Q: What is the target?

A: It is a leucine-rich repeat domain-containing protein from a Bacteroidaceae bacterium, possibly just one domain of it. All structures and binding effects here are predicted; none are measured.

Q: Here are the sequences.

Target: MKRNLLFTLMALLPIVANAYNAKIDGIYYNFSGENATVTSDGTNSYTGEVVIPESVIYNGGVYRVTSIGYRAFYGCSGLTSVTIPNSVTEIGDMVFNGCSSLTSVTIPESVTSISGSAFYGCI

Starting antibody Fv, heavy-chain and light-chain variable domains: VH: QVQLQQSGPELVRPGVSVKISCKGSGHTSDRDAVHWVRQSHVKSLEWIGVIALGSDVTNYNQRFKGKATMTVDKSSSTAYLELARLTSEDSAIYYCSRYHGTDDDVETYWGQGTTLTVSS VL: DIMLTQSPLSLPVSLGDQASISCRSSQGAVDGNGNTYLEWYLQKPGQSPKLLIYKVSNRYSGVPDRFSGSGSGTDFILKISRVEAEDLGVYYCFQLGIDTNTFGGGTKLEIK

The two are predicted to dock like this:
Amino acid sequence: MKRNLLFTLMALLPIVANAYNAKIDGIYYNFSGENATVTSDGTNSYTGEVVIPESVIYNGGVYRVTSIGYRAFYGCSGLTSVTIPNSVTEIGDMVFNGCSSLTSVTIPESVTSISGSAFYGCI
Amino acid sequence: QVQLQQSGPELVRPGVSVKISCKGSGHTSDRDAVHWVRQSHVKSLEWIGVIALGSDVTNYNQRFKGKATMTVDKSSSTAYLELARLTSEDSAIYYCSRYHGTDDDVETYWGQGTTLTVSS
Amino acid sequence: DIMLTQSPLSLPVSLGDQASISCRSSQGAVDGNGNTYLEWYLQKPGQSPKLLIYKVSNRYSGVPDRFSGSGSGTDFILKISRVEAEDLGVYYCFQLGIDTNTFGGGTKLEIK
């Protein structure tokens, strides 16, 4: 009986893969409400110095960057620096995992929530 | 309701600059955007750019880079459009539009327009 | 840059007629969530443009239900089921993009 294999595979689709609304000035974002979350395209695409802005314009509207999402900088071995603005209050799980070239990152006082796994494999 | 008040009409010689103002009279949010649009008899409506009222973040139509400069005075919630090196092709009505919204809710308000005439 | 082509340029009607106005985009503008940010505006003589439709098919607050927007991909349509005198003017489509925003050339709705 070959039933339900197809339905099981549907549950394994990665929710975060390609889950971004827009790429703006080299940074990937998801938008919800009036806020933006820094994310990725799933390919370890960030290198060098990344400066996260406080706000972005998306389709005519202004969004405040309030969080850095699950695995946003995951495996970005060429990432050397990240500037996190005071608008960010949350840093998600595994955000900096595998950032082997990241020499320092300053967490602003506005951050009130950091996942315990955010810094695995770096610093 | 928010009402946008633009500065009055301008008649200028070629080569000078002009600065047009756009001020809201109601409650404002630092997450509001102001769009600038012009309208001429020849080219109809053209989008110039957008500026965020709270953060000065801007995005310009490439055709207007070097021509237009958008600024905000946050203390008065007034947006400005400066136009440089004017020619007769810049003669138009210039509108500001305040935009606030998410995917489900959009609010937009327009100024009355500012007529710019550049003598030929 | 994205180009929006409207047709017809002029649409003469009798009051009570149905009207249809087309807007064609040179490229699709669907974001990563499948949303398209295309708007319709009406500009009456001597007035500022007024928003009618946002996100292809959503009527803006206070817009009568005789106005409807539809379309997908690169082809979009504004319909007016029964034209009234207050509906006369120039209609513009407007595409919100990531880098830039673009107006269509306009369609004048006028009495025959």

Where is the site?

A: It spans the strands and loops from target Glu54 to Arg64, plus residues near Asn21 and Glu34. Numbering is sequential along each chain. Binder residues are marked heavy-chain or light-chain, and unmarked ones are the target's. Each step builds on the incumbent, the best design so far.

Q: First come heavy-chain Asp32Pro in CDR-H1 and Tyr99Leu in CDR-H3. The aspartate grazes Val62, and the tyrosine lies against Gly60 and Gly61. How does the variant fare?

A: Far worse, with no reliable pose predicted. Proline may distort its loop, or leucine may cover the glycines less well than a flat ring. The starting design stays.

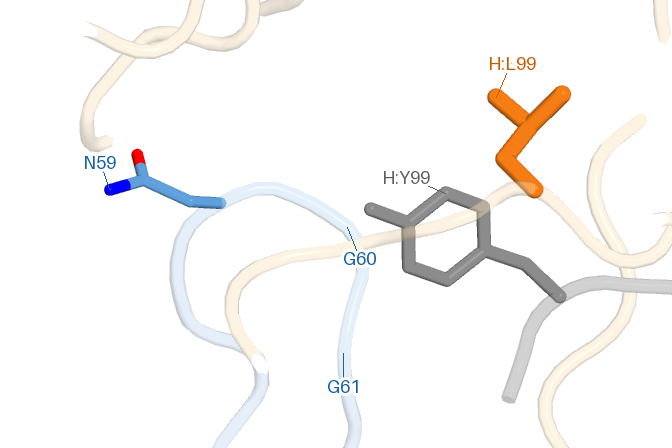
Heavy-chain Tyr99Leu overlaid on the earlier pose near Asn59, Gly60 and Gly61, with the old side chain gray, the new orange and the target blue. Each close-up shows one of several predicted models, with close polar atoms joined by dashes; the discussion ignores those that don't recur across predictions.

Q: Heavy-chain Asp32 and Ala33 both brush Val62, and the alanine also brushes Gly60. With Asp32Asn and Ala33Gly, does the binder hold on differently?

A: Yes, it is predicted to lose hold badly, and the pair is dropped. No dependable pose emerges. Such faint contacts don't explain that, though glycine might loosen CDR-H1.

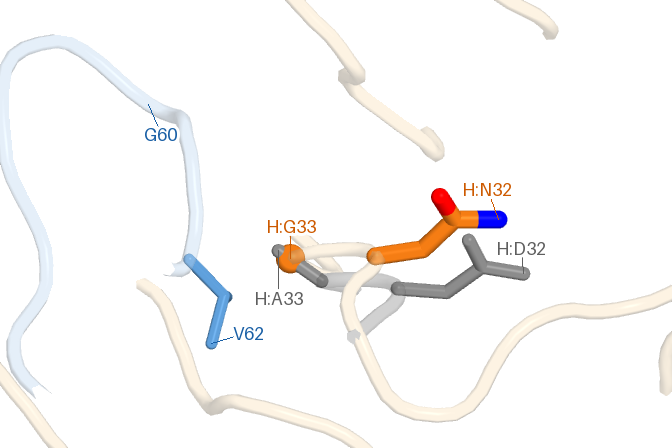
Heavy-chain Ala33Gly and Asp32Asn near Gly60 and Val62.

Q: Heavy-chain Ser55, in CDR-H2, just reaches target Ser55, and light-chain Tyr37, in CDR-L1, rests on Asn59. Could heavy-chain Ser55Thr with light-chain Tyr37Asn tighten the hold?

A: No, the predicted hold stays similar, so the incumbent remains. Threonine hydrogen-bonds to target Ser55, and asparagine still meets Asn59, suggesting the ring is dispensable.

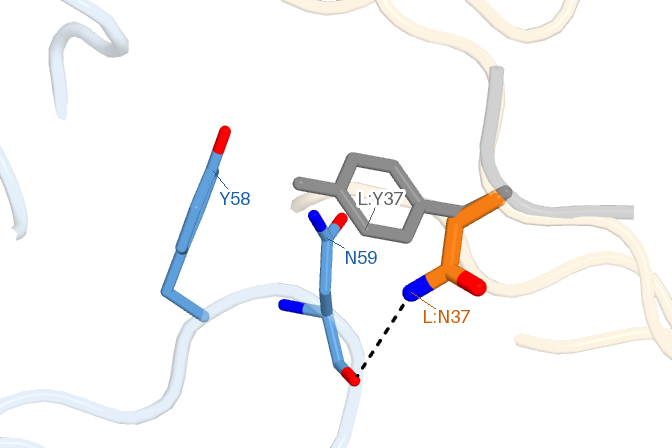
Light-chain Tyr37Asn beside Tyr58 and Asn59.

Q: Light-chain Asn33, in CDR-L1, hydrogen-bonds to Asn21. Does Asn33His make a weaker binder?

A: No, a stronger one by prediction, and it becomes the incumbent. Histidine packs against Ala19, Tyr20 and Asn21 and hydrogen-bonds to Asn30, while light-chain Asp31 and Gly32 gain bonds to Asn21 and Tyr20. The ring probably helps by adding surface while remaining polar.

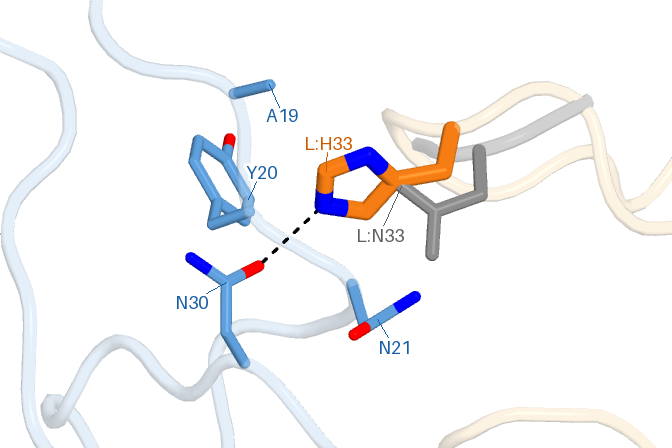
Light-chain Asn33His with Ala19, Tyr20, Asn21 and Asn30.

Q: Heavy-chain Gly101, in CDR-H3, skims Gly61 and Tyr63, and light-chain Gly32 pairs backbones with Tyr20. Would heavy-chain Gly101Arg with light-chain Gly32Ser be expected to raise or lower binding?

A: Raise it, most likely, and both are kept. Arginine packs on Asn59 and hydrogen-bonds to Tyr63 and the backbone of Tyr58 and Asn59. Serine bonds to Asn21, and light-chain Leu96 gains a backbone bond to Asn59. Arginine's long reach and multiple donors plausibly suit the exposed backbone, but the credit cannot be split.

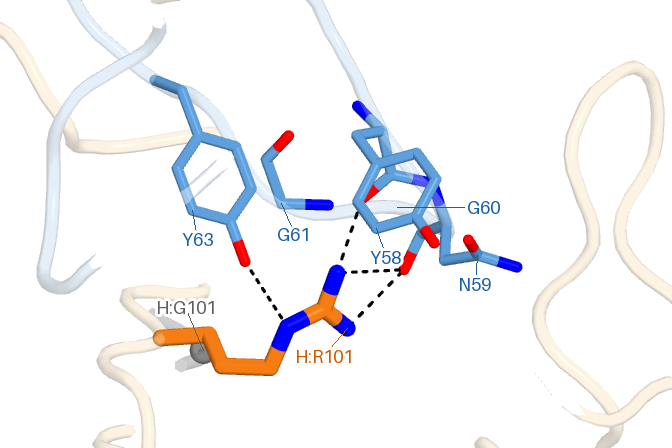
Heavy-chain Gly101Arg with Tyr58 through Gly61, and Tyr63.

Q: Heavy-chain Val57, in CDR-H2, sits against target Ser55 and Ile57, and light-chain Gly97, in CDR-L3, grazes Asn59 and Gly60. How do heavy-chain Val57Tyr and light-chain Gly97Gln fare?

A: They fare worse in the prediction and are discarded. Tyrosine bonds to Asp25 and packs on Pro53, Val56 and Ile57, and glutamine pairs backbones with Asn59. However, light-chain Leu96 loses its bond to Asn59, so the added bulk may shift the fit.

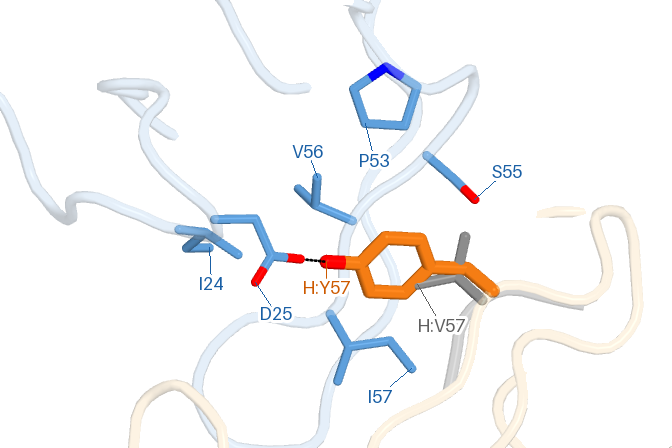
Heavy-chain Val57Tyr with Ile24, Asp25, Pro53 and target Ser55 through Ile57.

Q: Heavy-chain Asp32 still only brushes Val62. Does Asp32Leu alone change the hold?

A: Not really; the prediction is much as before, and the incumbent stays. Leucine makes the same faint contact, so the charge here seems unnecessary.

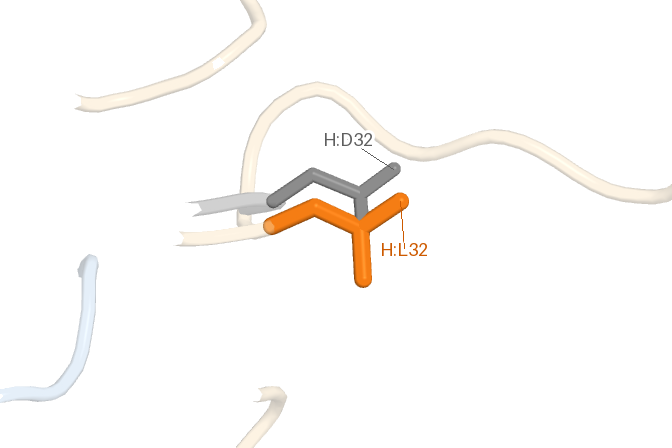
Heavy-chain Asp32Leu, with no target residue near enough to draw.

Q: Heavy-chain Arg101 bonds to Tyr58, Asn59 and Tyr63, while light-chain Leu96, in CDR-L3, packs on and bonds to Asn59. Could heavy-chain Arg101Asn with light-chain Leu96Val give a tighter hold?

A: No, a far looser predicted hold, without a credible pose, so neither is kept. Both side chains shorten, which may leave Asn59 unsupported by either chain.

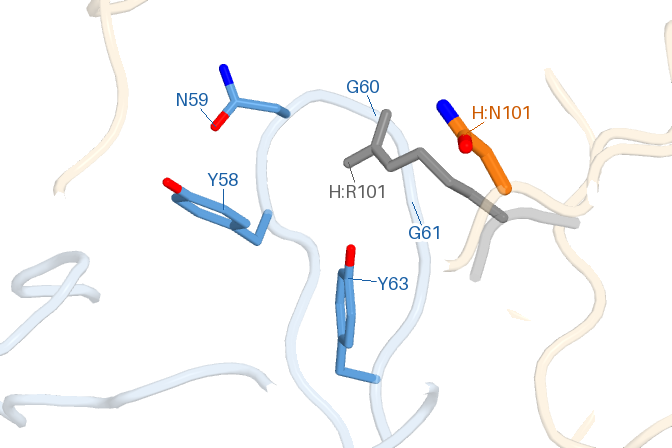
Heavy-chain Arg101Asn overlaid on the earlier pose near Tyr58 through Gly61, and Tyr63.

Q: Heavy-chain Val57 touches target Ser55 and Ile57, and heavy-chain Arg101 spans Tyr58, Asn59 and Tyr63. Do Val57Asn and Arg101Gln weaken the binder?

A: Yes, predicted binding is weaker, and the incumbent stands. Asparagine bonds to target Ser55 and still meets Ile57. Glutamine keeps the bonds to Tyr58 and Tyr63 but lets go of Asn59, and light-chain Leu96 loses its bond there too. That may be the cost, though either swap could be responsible.

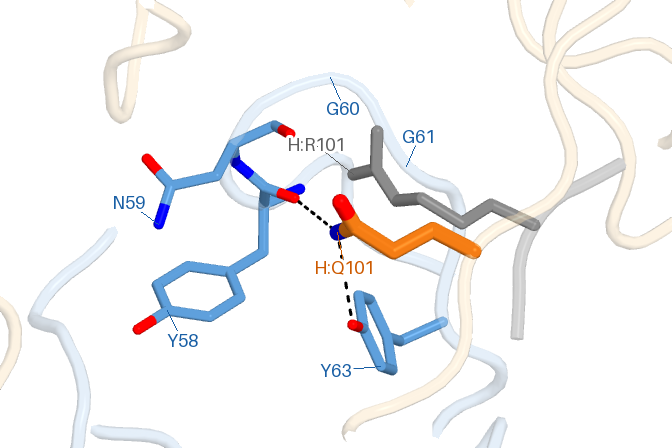
Heavy-chain Arg101Gln with Tyr58 through Gly61, and Tyr63.

Q: In CDR-H2, heavy-chain Val50 packs against Ile57, and heavy-chain Ala52 against Val62. Would Val50Ile with Ala52Tyr be expected to raise or lower binding?

A: Lower it sharply, most likely, so both are dropped. No trustworthy pose appears. These hydrophobic contacts may already be snug, with little room for larger side chains.

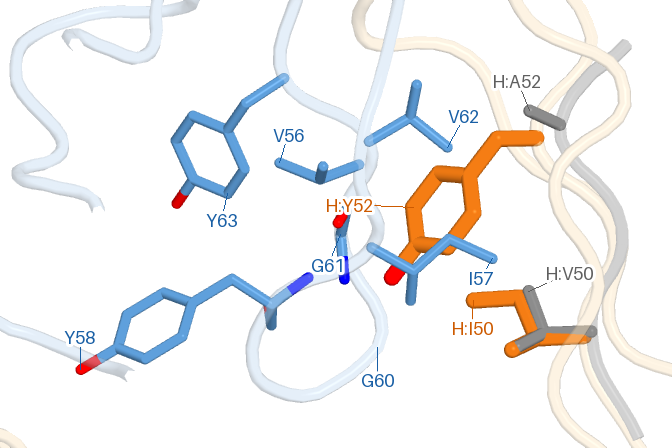
Heavy-chain Ala52Tyr and Val50Ile overlaid on the earlier pose near Ile57, Val62 and their neighbors.

Q: Heavy-chain Asp103, in CDR-H3, touches target Ser32 and bonds to the Gly33 backbone, while light-chain Ser32 bonds to Asn21. How do heavy-chain Asp103Thr and light-chain Ser32Arg fare?

A: About equally in the prediction, so neither is adopted. Threonine keeps Gly33 and adds Phe31, and the new arginine engages Tyr20 instead of Asn21. Heavy-chain Arg101 loses some contact with Tyr58 and Asn59, so gains and losses may cancel.

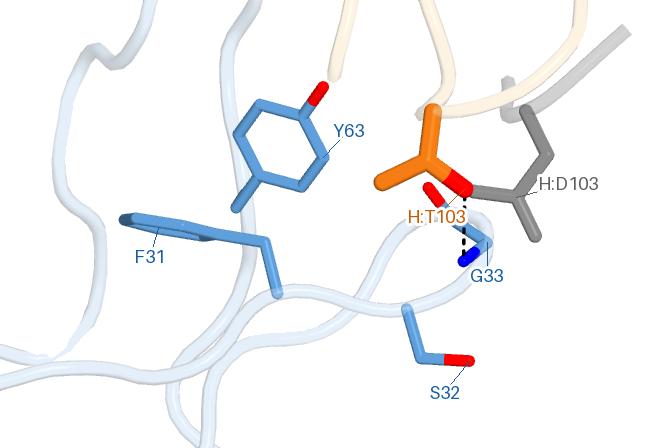
Heavy-chain Asp103Thr with target Phe31, Ser32, Gly33 and Tyr63.

Q: Light-chain Tyr37 rests on Tyr58 and Asn59, and light-chain Asn101, in CDR-L3, skims Gly60. Do Tyr37Trp and Asn101Ile change the hold?

A: Not really; predicted binding is similar, and the incumbent remains. Tryptophan has no lasting target contact, and isoleucine only brushes Asn59 and Gly60. Again, that tyrosine seems to contribute little.

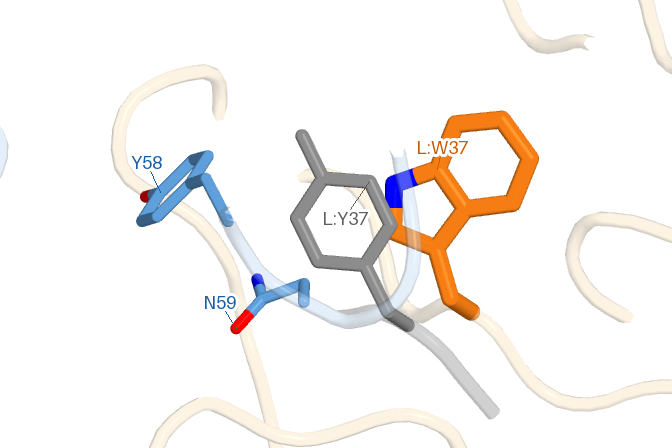
Light-chain Tyr37Trp near Tyr58 and Asn59.

Q: Heavy-chain Asp30, in CDR-H1, forms a salt bridge with Arg64, and light-chain Asn101 skims Gly60. Could heavy-chain Asp30Glu with light-chain Asn101Ile tighten the hold?

A: No, the computed hold stays similar, and neither carries forward. Glutamate preserves the bridge, so either acid appears to serve, and isoleucine again makes only glancing contact.

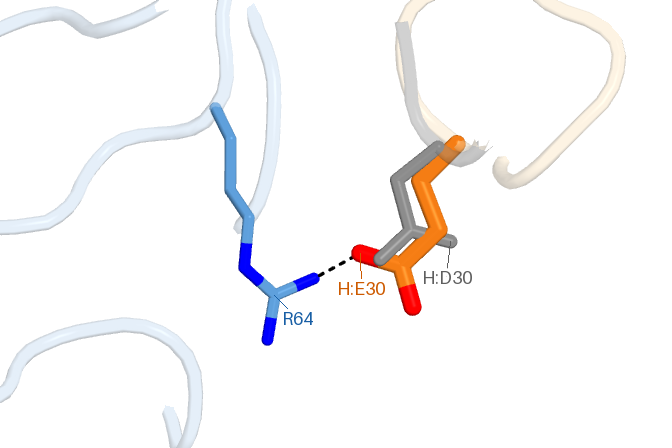
Heavy-chain Asp30Glu with Arg64.

Q: Heavy-chain Arg101 and light-chain Leu96 both grip Asn59. Does heavy-chain Arg101Gln with light-chain Leu96Pro make a weaker binder?

A: Yes, far weaker by prediction, with no convincing pose, and the pair is dropped. The earlier glutamine variant retains a pose, which casts suspicion on proline bending CDR-L3, though proline is never tried alone.

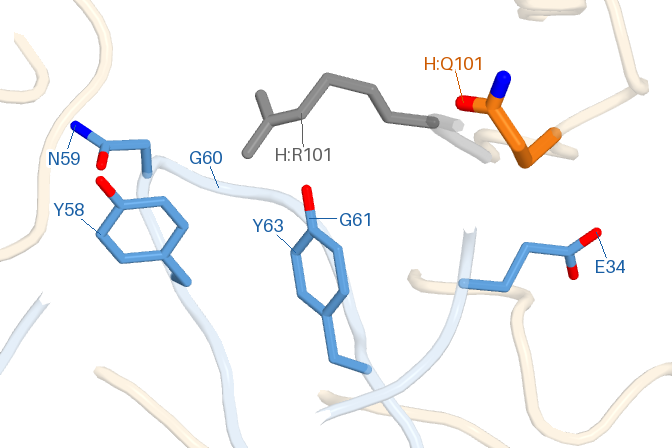
Heavy-chain Arg101Gln overlaid on the earlier pose near Glu34, Tyr58 through Gly61, and Tyr63.

Q: In CDR-H2, heavy-chain Gly54 has no stable target contact, and heavy-chain Asn59 grazes Ile57. Would Gly54Lys with Asn59Tyr be expected to raise or lower binding?

A: Raise it, most likely, and both join the incumbent. Tyrosine packs on Ile24 and Ile57 and bonds to the Ile57 backbone, while lysine only brushes Glu54. Light-chain Gly97 gains a backbone bond to target Asn59, though heavy-chain Arg31 loses its salt bridge to Glu34. A ring covering two isoleucines is the likelier source of the gain, but neither swap is isolated.

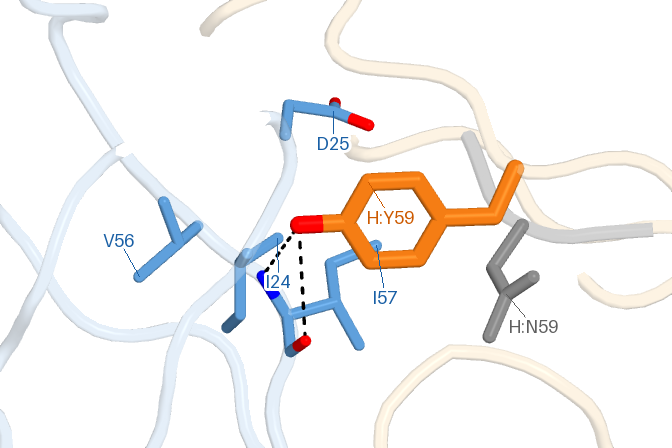
Heavy-chain Asn59Tyr with Ile24, Asp25, Val56 and Ile57.

Q: Which design is best overall?

A: This incumbent, carrying heavy-chain Gly54Lys, Asn59Tyr and Gly101Arg with light-chain Gly32Ser and Asn33His. It is predicted to bind far better than the start, with moderate confidence in the interface.

Final sequence: VH: QVQLQQSGPELVRPGVSVKISCKGSGHTSDRDAVHWVRQSHVKSLEWIGVIALKSDVTYYNQRFKGKATMTVDKSSSTAYLELARLTSEDSAIYYCSRYHRTDDDVETYWGQGTTLTVSS VL: DIMLTQSPLSLPVSLGDQASISCRSSQGAVDSHGNTYLEWYLQKPGQSPKLLIYKVSNRYSGVPDRFSGSGSGTDFILKISRVEAEDLGVYYCFQLGIDTNTFGGGTKLEIK

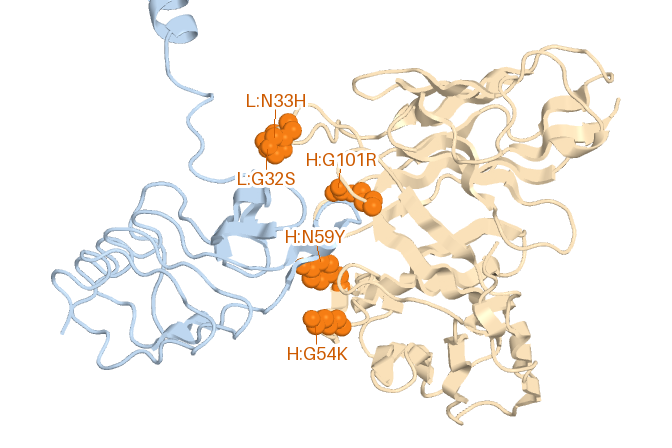
The final complex, with the target pale blue, the binder pale orange and the changed side chains as orange spheres.

Q: What does this target want from a binder?

A: The predictions favor enclosing the target's Asn59–Gly60 loop with a long hydrogen-bond donor at heavy-chain 101, heavy-chain Tyr99, and light-chain Leu96 and Gly97. For the hydrophobic Ile24, Ile57 and Val62, they favor heavy-chain Tyr59 alongside compact Val50 and Ala52. Near Asn21, they favor polar light-chain His33 and Ser32, while heavy-chain Arg31 and His100 supply hydrogen bonds to Glu34.

Light-chain 37 and 101 seem tolerant, and heavy-chain 30 accepts either acid. The predictions disfavor shortening heavy-chain Arg101, enlarging heavy-chain 50 and 52 together, replacing heavy-chain Val57 with tyrosine or asparagine, and putting proline at heavy-chain 32 or light-chain 96 or glycine at heavy-chain 33. All those warnings come from paired swaps, so the blame on any one position remains uncertain.